A tryptophan in one of the target's helices is the most distinctive residue of this site, offering a broad aromatic face near a phenylalanine and several aliphatic side chains. The target is a DUF6922 domain-containing protein from Planctomycetota, possibly a single domain of it. All structures and binding effects described here were predicted by computer, not measured.

Target sequence: MDSTLPESWRVFFWDYDFASLRQEANRECVIGRMLSHGTWDAIAWTRNTYGDAAIREWILRHEGRCLTSEQLRFWELVLDLPSDAVDAWIAVPERKIWEGTGSA

Starting minibinder, 75 residues: MSSEKKAMDIVLDIAGLIMKEEGSIDKAMDIAAKLIKLMKKSKSPNFYKEAMEILKKNVKSENFYKKAEELYRNR

Modelled complex:
């Protein structure tokens, strides 16, 4: 049921005990790290593993934290995120502090 | 609905190809966003002509266009 992560993704989890991470048990931090740091292949894996609905819920729940404005505009169009919410998230003055982390 | 789903899948496949040929996730996401926006506004047949114009302005690799043509024909 609960798989380990593919070894290819180790580079995105430098601050974790990677061998201990599990796909479902740690899905919150996995989704966040893959979206914020992943290459296109990592993003494709994330979509296939968790589904677009889970990614949409993750982004909404975290209020766009840890994603750049370019990433947020992309996901807005792909996931049909509310435009006024994305506008508000991009306008937050401290968002640069949030970029590059999977935690708020 | 089904037709828009197919068009979206093609755009995302094109974005992946841009990433492979250009080596930039930011460029791939930017171009993908432009194509998706065009797709939501435009109806066929204008979409493909306008999409190619966007690609030609942003992607110079001849290999990309060869692979993109294969992708389109084989979908």
């Amino acid at each position: 049921m609960d798989s380990t992560l593919p070894e290819s993704w180790r580079v995105f989890f430098w601050d974790y005990d990677f061998a201990s991470l599990r796909q479902e048990a740690n899905r919150e931090c996995v989704i966040g790290r893959m979206l914020s740091h992943g290459t296109w292949d990592a993003i494709a894996w994330t979509r296939n593993t968790y589904g677009d609905a889970a990614i949409r819920e993750w982004i909404l729940r975290h209020e766009g934290r840890c994603l750049t404005s370019e990433q947020l505009r992309f996901w807005e169009l792909v996931l049909d995120l509310p435009s006024d919410a994305v506008d508000a998230w991009i306008a937050v003055p401290e968002r640069k502090i949030w970029e590059g982390t999977g935690s708020a | 609905m089904s037709s828009e789903k197919k068009a979206m899948d093609i755009v995302l496949d094109i974005a992946g190809l841009i990433m492979k040929e250009e080596g930039s996730i930011d460029k791939a996401m930017d171009i993908a966003a432009k194509l998706i926006k065009l797709m939501k506004k435009s109806k066929s047949p204008n979409f493909y002509k306008e999409a190619m114009e966007i690609l030609k302005k942003n992607v110079k690799s001849e290999n990309f266009y060869k692979k993109a043509e294969e992708l389109y024909r084989n979908r």

At the start, the binder's first two helices met the target's Trp40, with helix 2 also reaching Phe74 and Leu77. Substitutions always refer to the binder, and each round was built on the running best.

## Round 1: M29Y+K37R

In helix 2, Met29 lay against the target's Trp40, Gln71 and Phe74, while Lys37 had no steady partner. Replacing both gave a predicted gain, and the pair was kept. Tyr29 held the same contacts and added Glu70, probably because a ring with a polar tip suits this partly aromatic, partly polar patch. Arg37 reached the target's Leu77, though close to the like-charged Arg73.

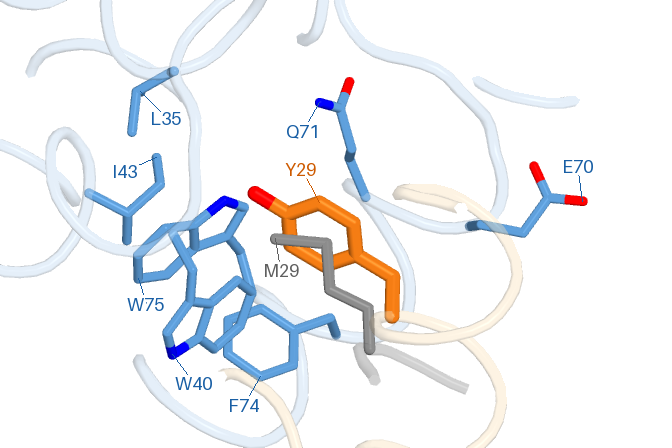
M29Y by the target's Trp40, Glu70, Gln71 and Phe74, with the old side chain gray, the new one orange and target residues blue. Dashes in these pictures mark polar contacts in a single prediction; a bond that most other predictions lack is treated as absent in the text.

## Round 2: Y29F+I36V

Tyr29 touched the target's Trp40, Glu70, Gln71 and Phe74, and Ile36 touched Phe74 and Leu77. The variant scored below the running best and was dropped. It could not be placed reliably on the target, so losing the hydroxyl, shortening residue 36 or both may have mattered.

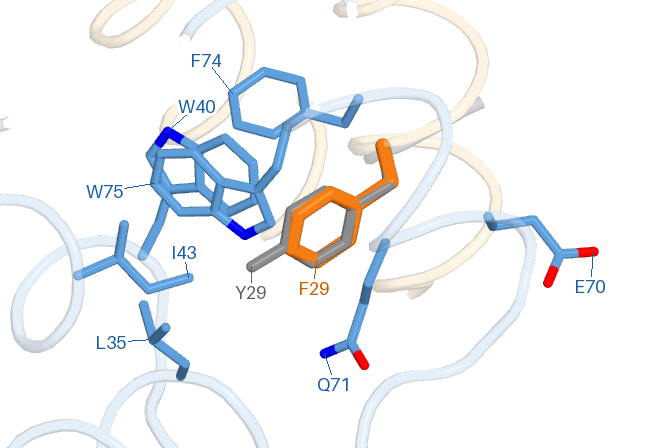
Y29F with the target's Trp40, Glu70, Gln71 and Phe74.

## Round 3: L12M+A15G

In helix 1, Leu12 contacted the target's Phe74 and made a backbone hydrogen bond with Trp40, on which Ala15 rested. Predicted binding improved, and both substitutions were carried forward. Met12 kept the bond and lay along Trp40, Ile43, Ala44 and Arg47, while Gly15 only grazed Trp40. The binder's Ile25, Ala28 and Tyr29 also gained contacts, suggesting that a flexible chain and a smaller neighbor let the helices settle around the tryptophan.

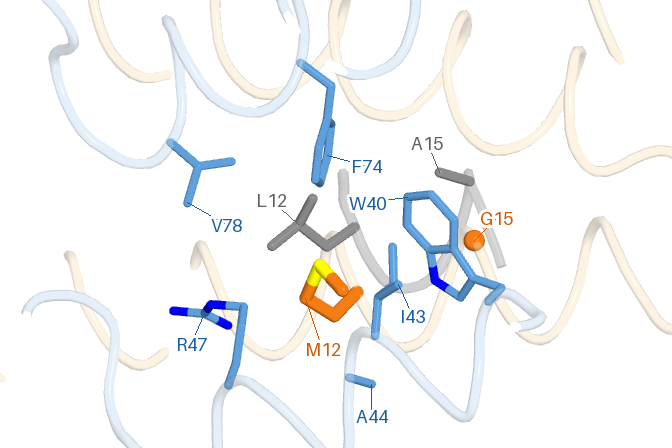
L12M+A15G among the target's Trp40, Ile43, Ala44 and Arg47.

## Round 4: Y29F+R37T

Tyr29 by now also reached the target's Ile43, and Arg37 leaned on Leu77. The outcome was a predicted loss, and neither substitution stayed. Phe29 no longer touched Glu70, Thr37 scarcely reached Leu77, and the binder's Met12 lost Ile43. Both new side chains were probably too short to cover the same surface.

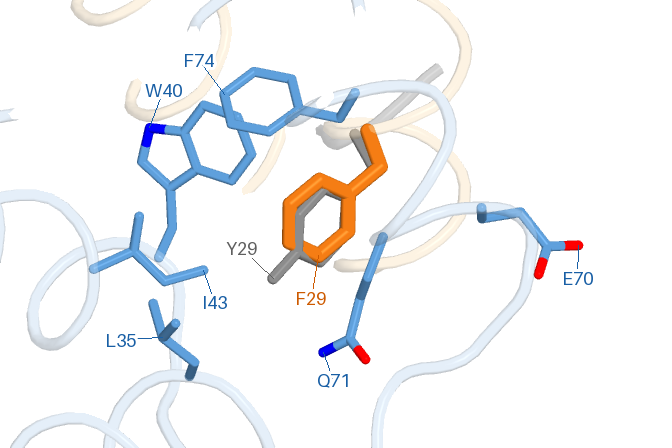
Y29F beside the target's Trp40, Ile43, Glu70 and Phe74.

## Round 5: G16E+Y29H

Gly16 in helix 1 only brushed the target's Trp40, whereas Tyr29 spanned the patch from Trp40 to Phe74. Predicted binding was sharply reduced, and the variant was discarded. No dependable binding geometry emerged. Histidine may have covered the patch poorly, and Glu16 may have been repelled by the target's Asp41.

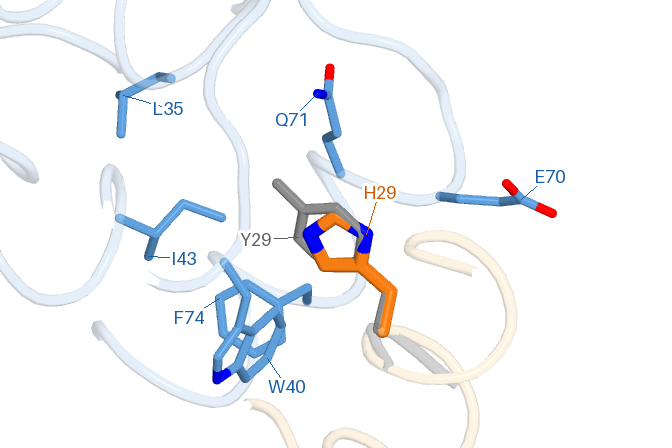
Y29H with the target's Trp40, Ile43, Gln71 and Phe74.

## Round 6: G16I+K40Y

Gly16 made little contact. The binder's Lys40, in helix 2, lay against the target's Leu77, hydrogen-bonded to its backbone and formed a salt bridge with Asp80. The variant scored about level with the running best, which stayed in place. Ile16 gained contact with Trp40, while Tyr40 kept both Leu77 interactions without the salt bridge, so a gain and a loss may have cancelled.

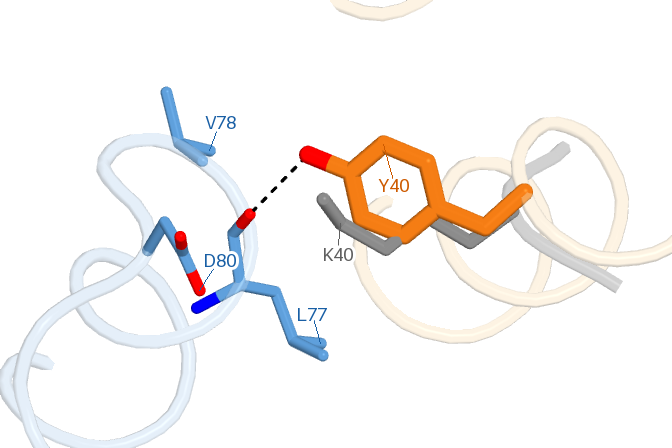
K40Y next to the target's Leu77, Val78 and Asp80.

## Round 7: G16S+Y29E

These substitutions replaced Gly16, at the edge of the target's Trp40, and Tyr29, which lay against it. A large predicted loss ruled the pair out. The binder's placement was uncertain, but Glu29 would plausibly have brought a negative charge to hydrophobic surface near the target's Glu70.

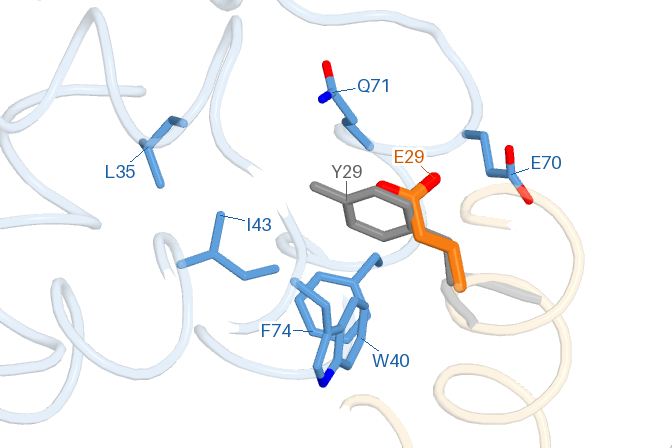
Y29E laid onto the earlier design's pose, by the target's Trp40, Glu70 and Phe74.

## Round 8: M8L+G16L

In helix 1, Met8 contacted the target's Val78, and Gly16 still skimmed Trp40. This variant scored above the running best and replaced it. Leu16 lay against Trp40 and Asp41, while Leu8 touched Arg47, Asp52 and Val78 only lightly. Filling the space beside the tryptophan is the likelier explanation, although neither substitution was tested alone.

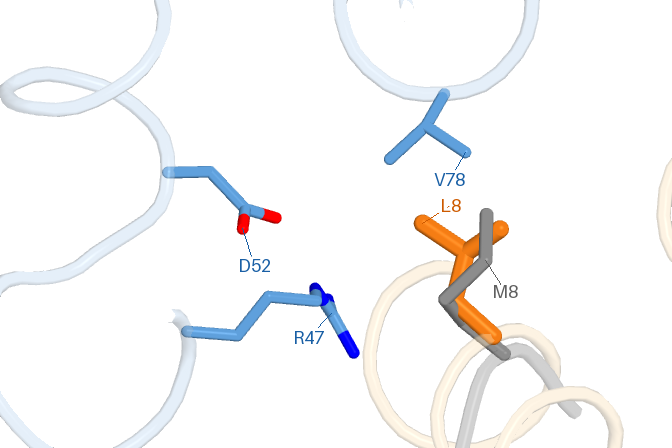
M8L near the target's Arg47, Asp52 and Val78.

## Round 9: D9L+L16I+R37L

Asp9 in helix 1 formed a salt bridge with the target's Arg47, Leu16 covered Trp40 and Asp41, and Arg37 met Leu77. Predicted binding fell steeply, and the running best stood. The model gave no trustworthy arrangement. Ile16 had been tolerated in round 6, which points tentatively to the loss of Arg47's polar partner or of the long side chain at 37.

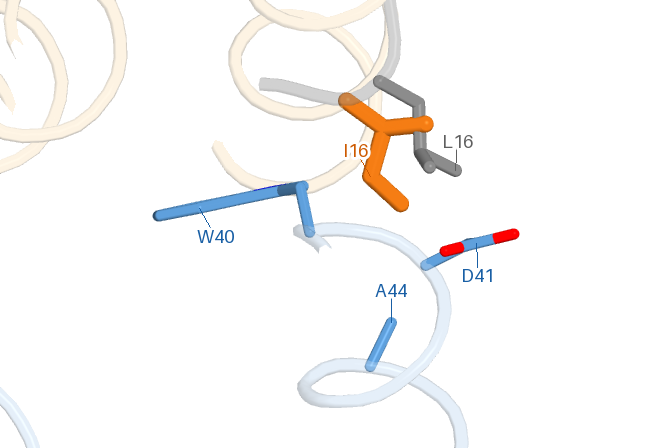
L16I laid onto the earlier design's pose, with the target's Trp40, Asp41 and Ala44.

## Round 10: G15L+K40F

Gly15 sat just off the target's Trp40, and the binder's Lys40 engaged Leu77 and Asp80. The pair scored far below the running best and was rejected. Its position on the target was unresolved. Leu15 may have crowded the tryptophan, and phenylalanine lacks the side-chain hydrogen-bond donor that lysine and tyrosine offered at position 40.

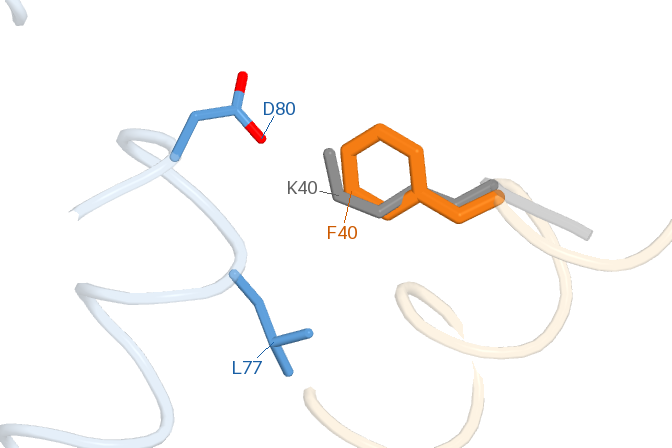
K40F laid onto the earlier design's pose, by the target's Leu77 and Asp80.

## Round 11: M12L+G15M

Met12 ran along the target's Trp40, Ile43, Ala44 and Arg47, next to Gly15 and its faint Trp40 contact. The predicted loss was large, and the variant was set aside without a reliable model of the complex. Since earlier designs had accommodated Leu12, bulk at position 15 is the stronger suspect.

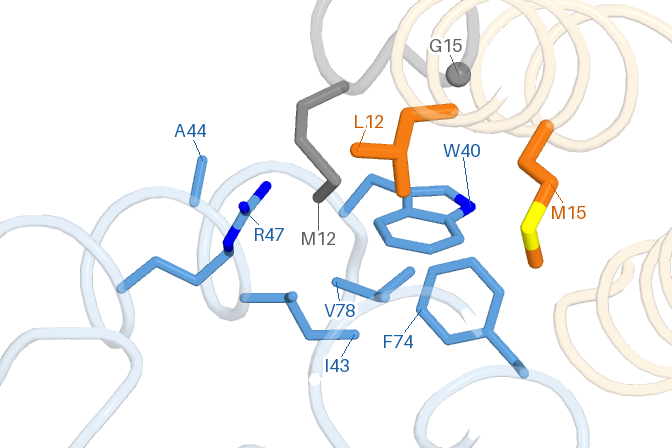
M12L+G15M with the target's Trp40, Ile43, Ala44 and Arg47.

## Round 12: L8F

Leu8 lightly touched the target's Arg47, Asp52 and Val78. Phenylalanine reduced predicted binding, so leucine remained. Phe8 did lie against Val78, and the contacts alone do not explain the loss. A rigid ring may fit this partly charged edge less well than an aliphatic chain.

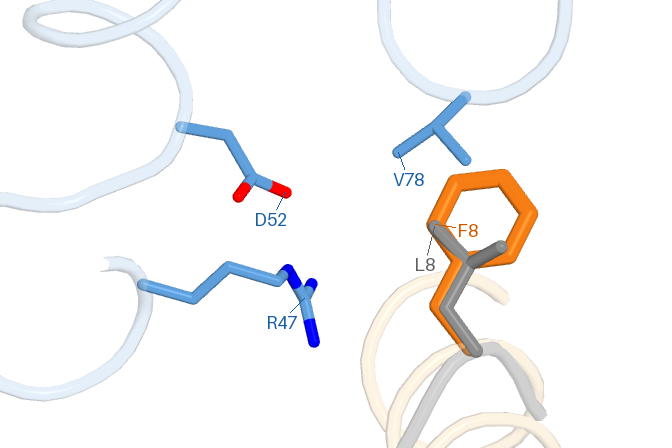
L8F among the target's Arg47, Asp52 and Val78.

## Round 13: D9N+A33T+E53K

Asp9 paired with the target's Arg47, Ala33 in helix 2 grazed Leu77, and Glu53 in helix 3 had no steady target contact. Together the substitutions brought a predicted gain and were adopted. Asn9 hydrogen-bonded to Arg47, Thr33 brushed Phe74 and Leu77, and Lys53 found no partner. The salt bridge thus appeared dispensable, but the source of the gain was unclear.

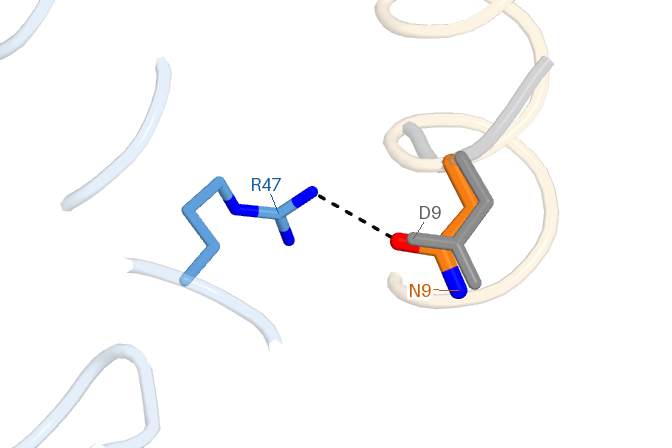
D9N beside the target's Arg47.

## Round 14: Y29H+T33Y+R37M

Along helix 2, Tyr29 covered the target's aromatic patch, Thr33 skimmed Phe74 and Leu77, and Arg37 rested on Leu77. Predicted binding was greatly reduced, and none of the three was kept. No convincing complex was obtained. His29 may again have been a poor replacement, and Tyr33 may have lacked room.

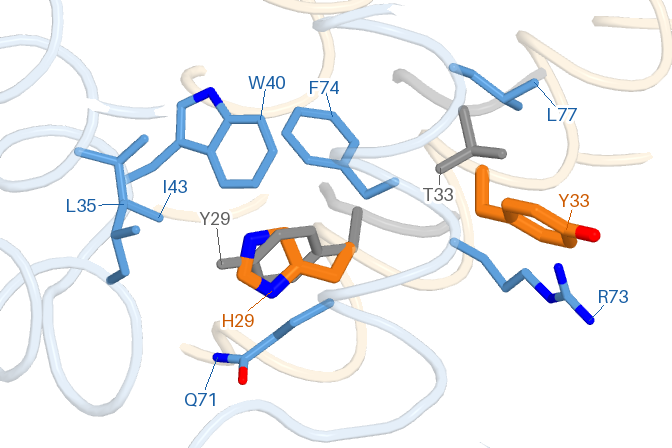
Y29H+T33Y with the target's Trp40, Gln71, Phe74 and Leu77.

## Round 15: A28G+Y29L

Ala28 and Tyr29 both lay against the target's Trp40, with the tyrosine extending to Ile43, Glu70, Gln71 and Phe74. Scoring far below the running best, this variant was dropped. Its binding mode was uncertain. Both substitutions probably removed cover from the tryptophan, and glycine may have loosened helix 2.

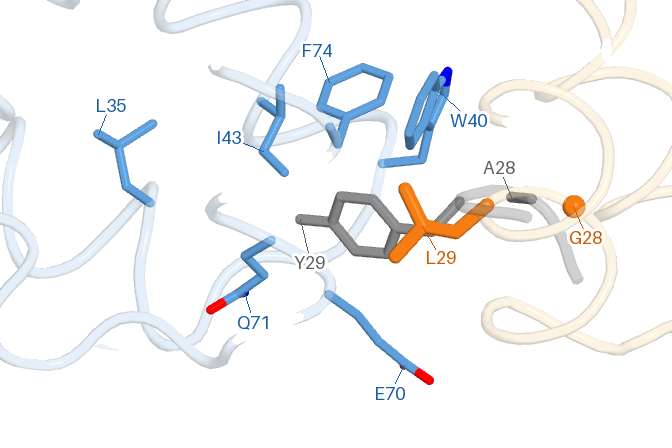
A28G+Y29L by the target's Trp40, Ile43 and Phe74.

## Round 16: A51S

Ala51 in helix 3 made no steady contact with the target. Serine improved predicted binding and entered the running best. Ser51 had no steady partner either, so the contacts offer no explanation, and any effect was presumably indirect.

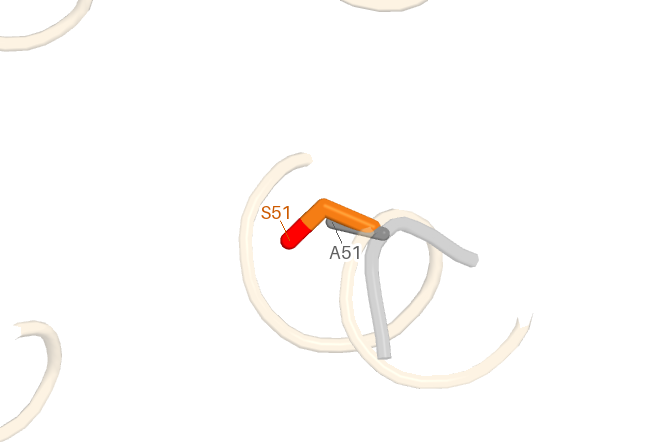
A51S, with no target residue close enough to be drawn.

## Round 17: N9E+L16G+A32G

Asn9 hydrogen-bonded to the target's Arg47, Leu16 lay on Trp40 and Asp41, and Ala32 in helix 2 touched Trp40 and Phe74. A predicted loss left the running best in place. Glu9 formed a salt bridge with Arg47, and the binder's Leu8 gained contact there too, but Gly16 only grazed Trp40 and Gly32 only Phe74. The lost hydrophobic packing probably outweighed those additions.

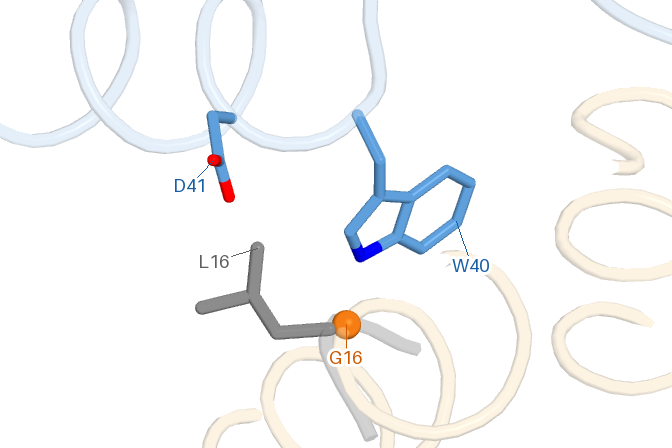
L16G next to the target's Trp40 and Asp41.

## The best design and what the predictions favor

The best design came from round 16 and carried M8L+D9N+L12M+A15G+G16L+Y29M's counterpart, M29Y, together with A33T+K37R+A51S+E53K. It scored far above the start, with a confidently predicted interface.

Final sequence: MSSEKKALNIVMDIGLLIMKEEGSIDKAYDIATKLIRLMKKSKSPNFYKESMKILKKNVKSENFYKKAEELYRNR

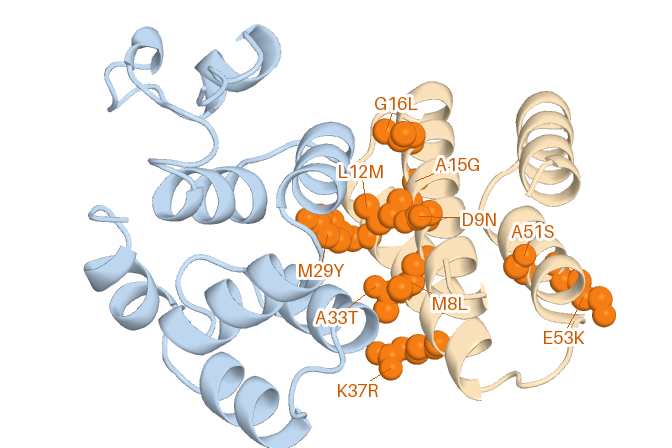
The final complex, with the target pale blue, the binder pale orange and side chains that differ from the start as orange spheres.

The predictions favor a close hydrophobic fit around the target's Trp40, supplied by the binder's Met12, Leu16, Met19, Ile25, Ala28, Tyr29 and Ala32. Position 15 appears to need a very small residue, and position 29 a tyrosine that spans from Trp40 to Glu70 and Phe74. Toward the target's Leu77, they favor Ile36, a long side chain such as Arg37, and a hydrogen-bond donor such as Lys40. The target's Arg47 suits a polar partner at position 9, which need not be charged.

The predictions disfavor bulk at binder position 15, phenylalanine at 8, replacing Tyr29, and trimming residues 16, 28 or 32 to glycine. Apart from L8F and A51S, every substitution was made alongside others, so most of these preferences remain inferences.